The target was an acyl-CoA dehydrogenase from Actinomycetes.

Target sequence: MIGQPGDGMEIVKSVFSWTCAPIGAACVGRMRAAFDYAYEFARTDTRSGPHLVIEYQNAGYMLADIKIRIEAARYLSWKAADHFDKTGGKDRELANITKVYASEQSVQVVYDAMRLVGVDAYTDKTPISGIMQDVLCFPVYDGGNMGVRRRQLHEMLMQPSYDPLALAENRLSLG

Starting minibinder: SSNLYKKLFRALSQPNNDIPEAISILRDYLKENKDSEDFEEVKERVRALAGFLLFLAKGTEDEEKVEELFKEIDQ

Co-folded model of the target and the binder:
């Protein structure tokens, strides 16, 4: 017999947490693809005037912000993957944090990449429009960022056993 | 401890996600754990992860490859 009444709910909760870290990694991959296109566009396109797009301060600052967000999400997602491996999937705090952060940043990053490239990015002439469709789903996929992920984090923060320093020390958040 | 999630991170964080590599990682994970006392939980974990891969691969040539992985889980 695989389980008892009630085990189905624990299995469902476990399944929802198993994908949070992989979702973070997937967000990074999508952001990288959008950045790679926008960066190459900015380094080769002169539609905006006598200079390459990247030479204009507005475009350059957008690219810098995109890269900042990507690297923050990358290292967070790597930490979440490592922590999940080390804890056997038993500590969900970092996975939830990562899913929320990476998915929300990916929407901002891809949107900024679209704006940098211009109207072609809203068409199938570039890969960015398809990437946008994918990243818009991540905040709601496999447990929404408000109804599930932030709710689970809030529930964890209320636990008397919650240790806010545990993640920095690679320990379990609830002791 | 396993390296499942770090391996998946490396594959999925590649530009636009390396789905074939993620599939290979899950196949290896099933094989490595087929004699585990927890194998039913291992299968459910892989099923959840494969469901996410299917979402990523929908409409692409990788979709059929992910569907084949689902069949392998039930063997």
């Amino acid at each position: 017999m695989i389980g008892q009444p009630g085990d189905g709910m624990e299995i469902v909760k476990s399944v929802f947490s198993w994908t949070c870290a992989p979702i973070g990694a997937a967000c990074v991959g999508r952001m990288r693809a959008a950045f790679d296109y926008a960066y190459e566009f900015a380094r080769t396109d002169t539609r905006s005037g006598p200079h390459l797009v990247i030479e204009y301060q507005n475009a350059g600052y957008m690219l810098a912000d995109i890269k900042i967000r990507i690297e923050a999400a990358r290292y967070l997602s790597w930490k979440a993957a490592d922590h999940f491996d080390k804890t056997g999937g038993k500590d969900r705090e970092l996975a939830n944090i990562t899913k929320v952060y990476a998915s929300e940043q990916s929407v901002q990053v891809v949107y900024d990449a679209m704006r940098l490239v211009g109207v072609d990015a809203y068409t199938d002439k570039t890969p960015i429009s398809g990437i946008m469709q994918d990243v818009l789903c991540f905040p709601v996929y496999d447990g929404g960022n408000m109804g599930v992920r932030r709710r689970q984090l809030h529930e964890m923060l209320m636990q008397p056993s919650y240790d806010p320093l545990a993640l920095a020390e690679n320990r379990l958040s609830l002791g | 401890s396993s390296n499942l999630y770090k391996k998946l991170f490396r594959a999925l964080s590649q530009p636009n996600n390396d789905i074939p590599e993620a599939i290979s990682i899950l196949r290896d994970y099933l094989k490595e754990n087929k004699d585990s006392e927890d194998f039913e939980e291992v299968k459910e974990r892989v099923r959840a992860l494969a469901g996410f891969l299917l979402f990523l691969a929908k409409g692409t040539e990788d979709e059929e490859k992910v569907e084949e992985l689902f069949k392998e889980i039930d063997q």

All structures and binding outcomes described here were predicted by computer, and none was measured.

The first design, Y5->M + Q14->L + F52->Y, was expected to hurt binding. In the binder's first helix, Y5 had rested against the target's P22, A81, F84 and D85 and donated a hydrogen bond to the W18 backbone. Methionine kept the packing but could not make that bond. Binder loop position 14 stayed peripheral, while Y52, in the third helix, brought a hydroxyl to a largely nonpolar target patch. Either the lost bond or the added hydroxyl may have mattered. The starting sequence remained the template.

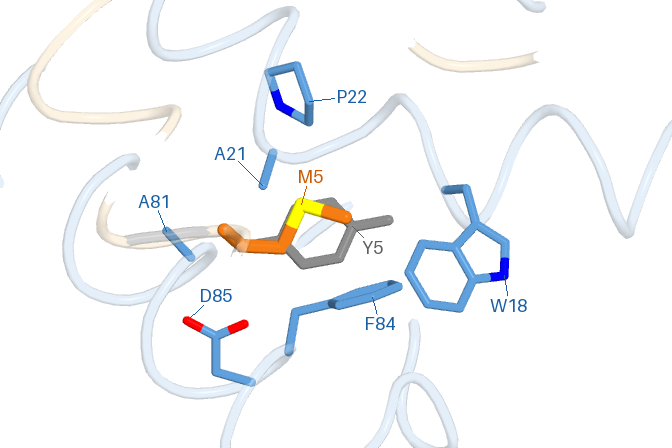
Y5->M near target W18, P22, A81, F84 and D85, with the old side chain gray, the new one orange and target residues blue. In every panel, a dashed line is a polar contact in that particular model; only those that persist from model to model count as bonds in the text.

Y5->W + E41->I + A48->G was expected to make little difference. Tryptophan also gave up the side-chain hydrogen bond, but spread onto the target's W18 and A21. In the binder's third helix, I41 met target W18 as glutamate had, and G48 lost alanine's contact with target V15. Gains and losses may have cancelled, and the template stood.

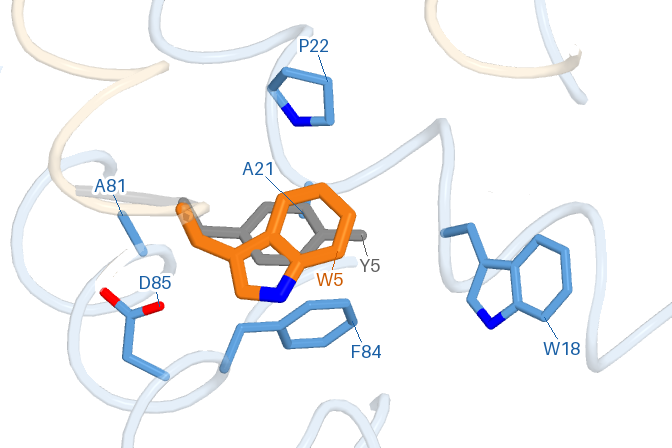
Y5->W beside target W18, A21, P22 and F84.

Next came N33->V, which was expected to help and became the new template. Position 33 lay in the binder's second helix, and neither asparagine nor valine held a steady contact with the target. Any benefit was presumably indirect, perhaps through the binder's own fold; the contacts did not explain it.

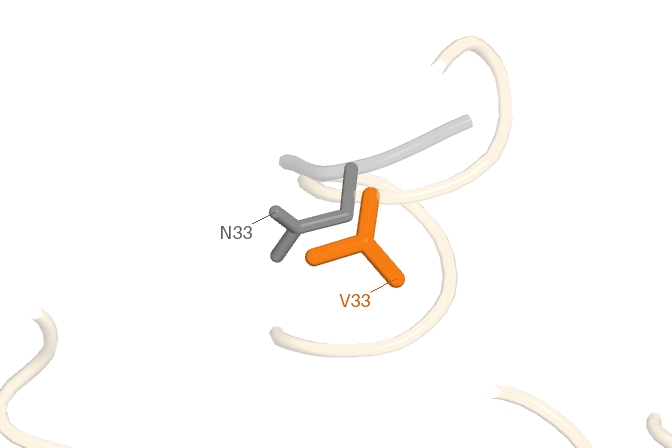
N33->V, with no target residue close enough to be drawn.

With L8->M + R45->Y + L56->I, predicted binding was essentially unchanged, as was the template. Binder L8 had only grazed target P22, and methionine made no lasting contact. Y45 lay against target W18, as arginine had. At the binder's position 56, isoleucine kept target F138 but lost A26 and the backbone hydrogen bond to R30, losses that this combination appeared to tolerate.

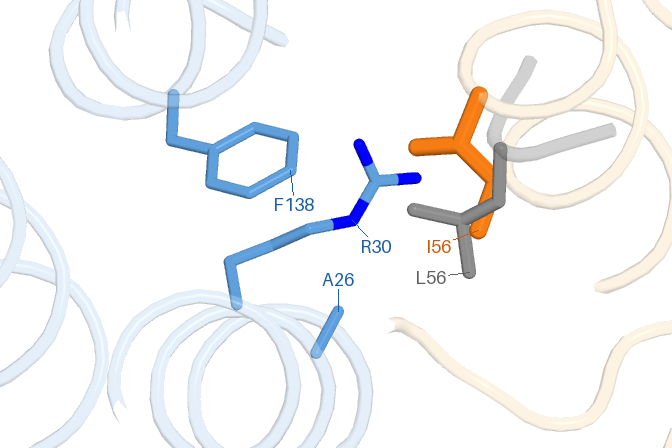
L56->I with target A26, R30 and F138.

L12->D + F52->Y + L56->H was expected to hurt severely. In the template, binder L12 covered target P22 and A25, F52 sat among P22, I23, A26, F138 and Y141, and L56 met A26 and F138. The new design could not be placed reliably on the target, so there were no new contacts to compare. Adding charge or polarity at all three nonpolar sites probably undermined the interface, though no single substitution could be blamed.

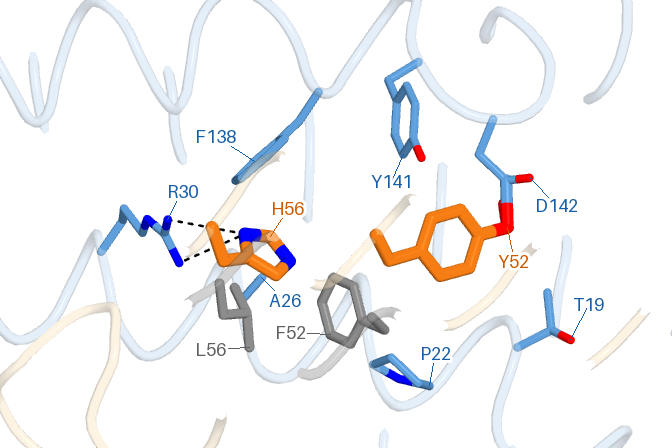
F52->Y and L56->H near target P22, A26, R30, F138 and Y141.

The single substitution L49->F was expected to hurt. Leucine, in the binder's third helix, had fitted against target T19 and P22. Phenylalanine kept both and reached W18, but binder E44 lost target W18 and binder F52 lost target F138. The larger ring may have nudged the helix out of its preferred position.

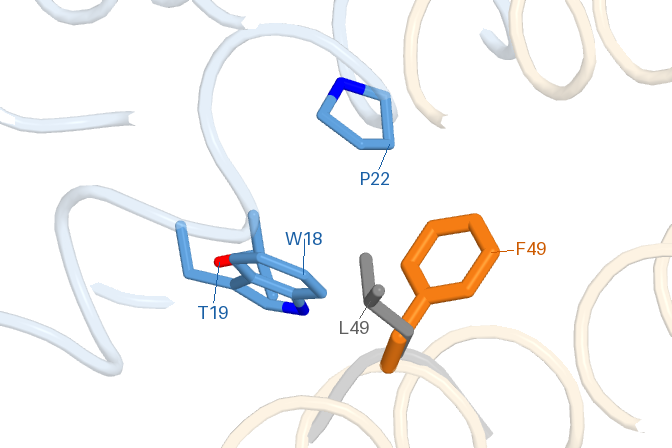
L49->F beside target W18, T19 and P22.

Y5->F was expected to be neutral, and the template was retained. Removing the hydroxyl removed the hydrogen bond to the target's W18 backbone, while the ring stayed against W18, P22, A81 and F84. Nearby contacts shifted, with binder L4 and Y29 reaching target W18 and binder E44 leaving it. That hydrogen bond thus seemed dispensable, making it a less likely explanation for the first design's result.

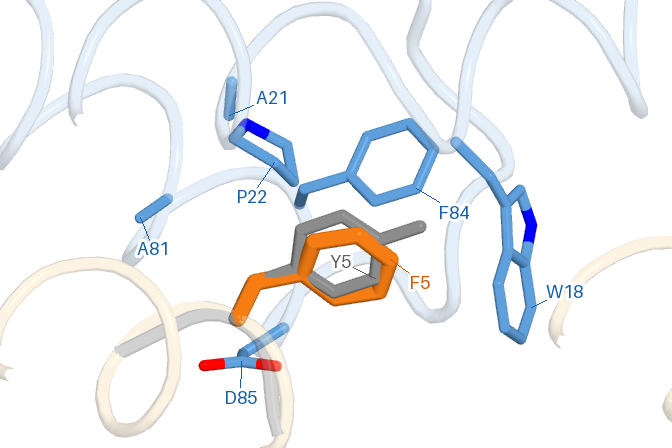
Y5->F among target W18, P22, A81 and F84.

For S2->N + Y5->I + P15->W, the prediction was that binding would be badly hurt. Binder position 2 remained at the fringe, near target D85. I5 lost target P22 and the hydrogen bond to W18, and binder K6 lost its salt bridge to target D85. In the binder's first connecting loop, tryptophan traded proline's contact with target R32 for A33 and D36. Either the branched side chain or the altered loop could have been responsible.

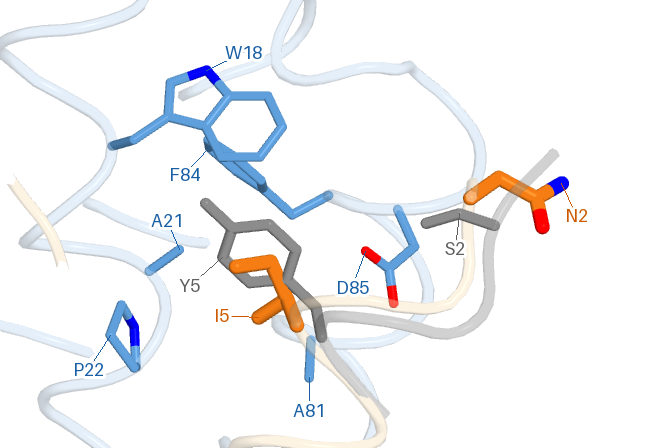
Y5->I and S2->N near target W18, A81, F84 and D85.

E44->Y was expected neither to help nor to hurt, and was not carried forward. Both glutamate and tyrosine lay against target W18 from the binder's third helix. An aromatic partner might have suited a tryptophan, but it reached no other target residue, suggesting a permissive position at the edge of the interface.

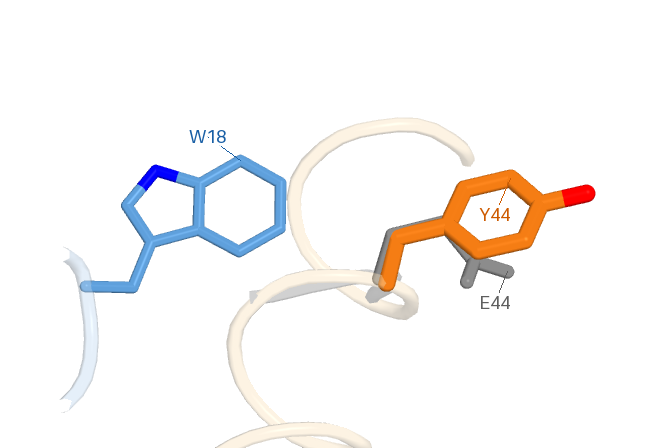
E44->Y next to target W18.

Y5->Q, too, was expected to leave binding about where it was, so the template stayed. Glutamine's amide preserved the hydrogen bond to the target's W18 backbone, and its side chain still met P22, A81 and F84, although it no longer lay against W18. Together with phenylalanine, this suggested that either the ring or the hydrogen bond could be spared when the other remained.

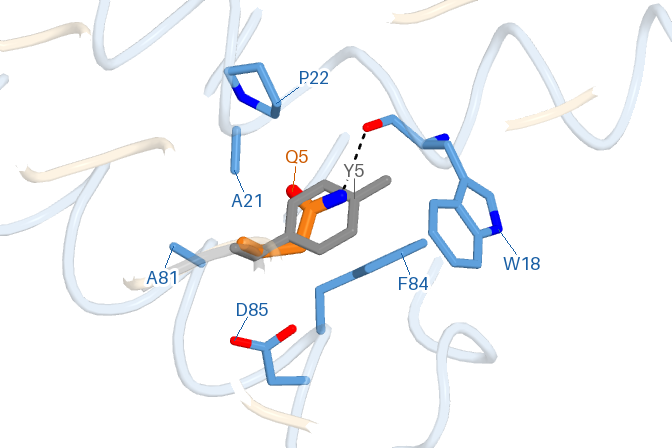
Y5->Q with target W18, P22, A81 and F84.

The combination L12->Y + R45->E + L56->G was expected to hurt a great deal. Binder Y12 added target A26 to P22 and A25, and E45 still met target W18. Glycine at 56, however, left target A26 and F138 without their leucine partner. Binder N16 also lost its backbone hydrogen bond to target G29, and binder Y5 its bond to W18. Crowding at 12 and a gap at 56 were both plausible causes.

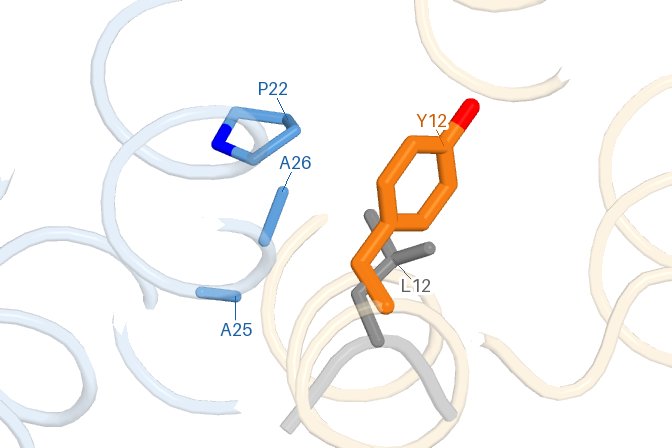
L12->Y against target P22, A25 and A26.

S1->Y + Y5->E + F52->I was likewise expected to hurt heavily. Tyrosine at the binder's N-terminus gained contacts along target D85 to G88. E5 lost the hydrogen bond to target W18 and placed a negative charge near D85. I52 lost target P22, A26 and F138, along with the backbone bond to Y141, and touched T19 and D142 instead. Charge repulsion, loss of the central ring, or both probably outweighed anything gained at the terminus.

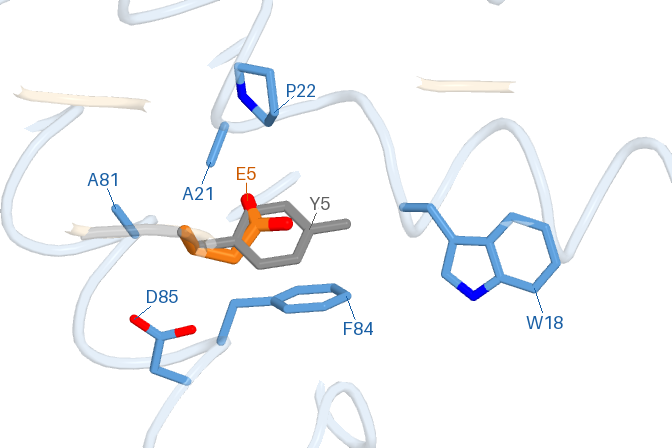
Y5->E near target W18, A81, F84 and D85.

On its own, P15->F was expected to hurt sharply. Phenylalanine kept proline's contact with target R32 and added A33 and D36, while farther away binder F52 lost target F138. A wider footprint therefore brought no predicted advantage. Proline restricts the backbone and may have shaped the loop that presented binder N16 and N17 to the target. That would also fit the earlier design carrying tryptophan here.

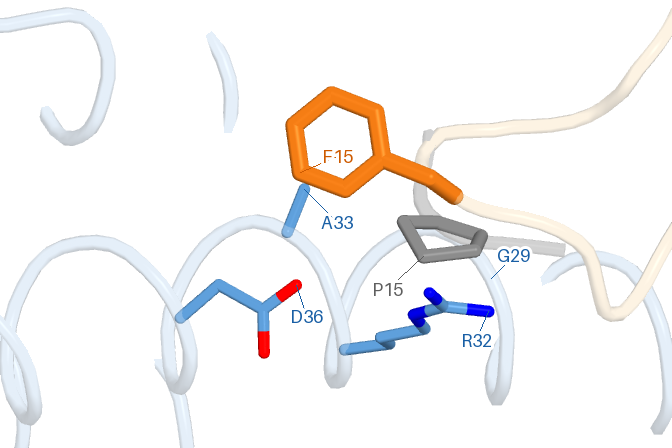
P15->F beside target G29, R32, A33 and D36.

F55->G was expected to hurt. The ring, in the binder's third helix, had covered target C137, F138 and Y141, whereas glycine merely brushed Y141. Binder L12 and L49 also lost target P22, and binder F52 lost target A26. Removing a nonpolar anchor, and putting flexible glycine in a helix, probably loosened the surrounding interface.

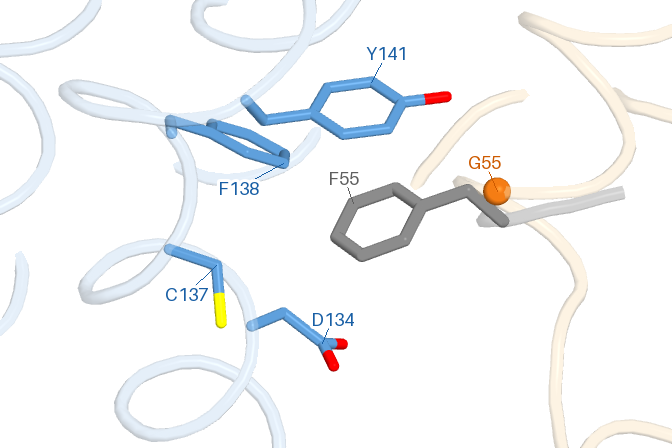
F55->G with target C137, F138 and Y141.

Y5->W, this time alone, was expected to hurt. Tryptophan added target A21 to tyrosine's contacts but lost the hydrogen bond to W18, and binder E44 and F52 lost target W18 and F138, respectively. Since phenylalanine had managed without that bond, bulk was the likelier problem. The earlier neutral design with tryptophan had a different template and accompanying substitutions, which may have masked the cost.

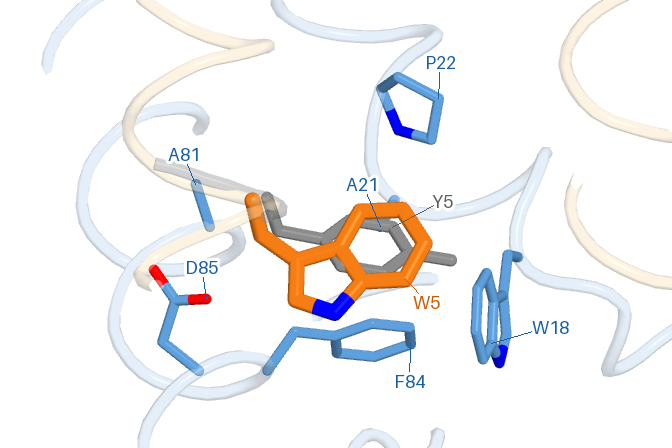
Y5->W among target W18, A21, P22, A81 and F84.

K6->R + R45->M + G51->E was expected to help, and it became the template. In the binder's first helix, arginine preserved lysine's salt bridges to target D82 and D85, and its guanidinium group is well suited to such an acidic pair. M45 offered target W18 an uncharged, nonpolar partner. E51 lost glycine's backbone hydrogen bond to target Y141 and only skimmed that residue, but glutamate may have steadied the helix. With contacts so little changed, the gain could not be assigned to any one substitution.

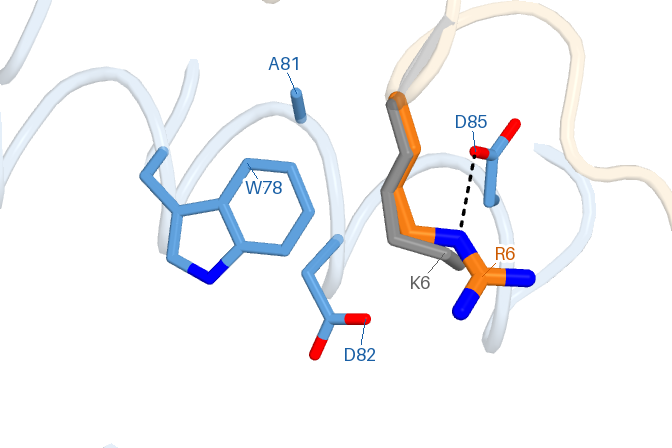
K6->R near target W78, A81, D82 and D85.

That design was the best overall. It carried K6->R + N33->V + R45->M + G51->E, had a confidently modelled interface, and was predicted to bind better than the starting sequence.

Final minibinder: SSNLYRKLFRALSQPNNDIPEAISILRDYLKEVKDSEDFEEVKEMVRALAEFLLFLAKGTEDEEKVEELFKEIDQ

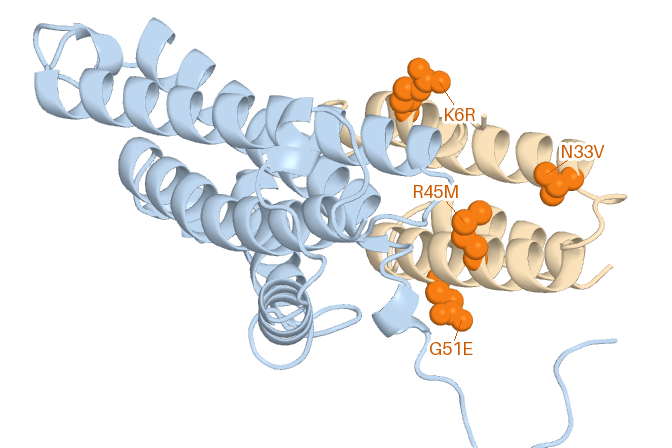
The final complex, with the target pale blue, the binder pale orange and side chains that differ from the start as orange spheres.

For this target, the predictions favored a closely fitted nonpolar core: binder L12 and L49 around target P22, and binder F52, F55 and L56 across the surface formed by target I23, A26, C137, F138 and Y141. The evidence was most direct for leucine at 49 and phenylalanine at 55, since 12, 52 and 56 changed only in combinations. Binder F9, against target W78, and the hydrogen-bonding N16 and N17 were part of the modelled interface but were never varied.

Around that core, the predictions favored proline at binder position 15, a positive side chain at 6 facing target D82 and D85, and tyrosine, phenylalanine or glutamine at 5. Binder positions 44 and 45, beside target W18, appeared permissive, and valine at 33 was favored without touching the target. They argued against oversized side chains at 5 and 49, aromatics in place of the loop proline, and polar residues or glycine in the core, even when such designs touched additional target residues.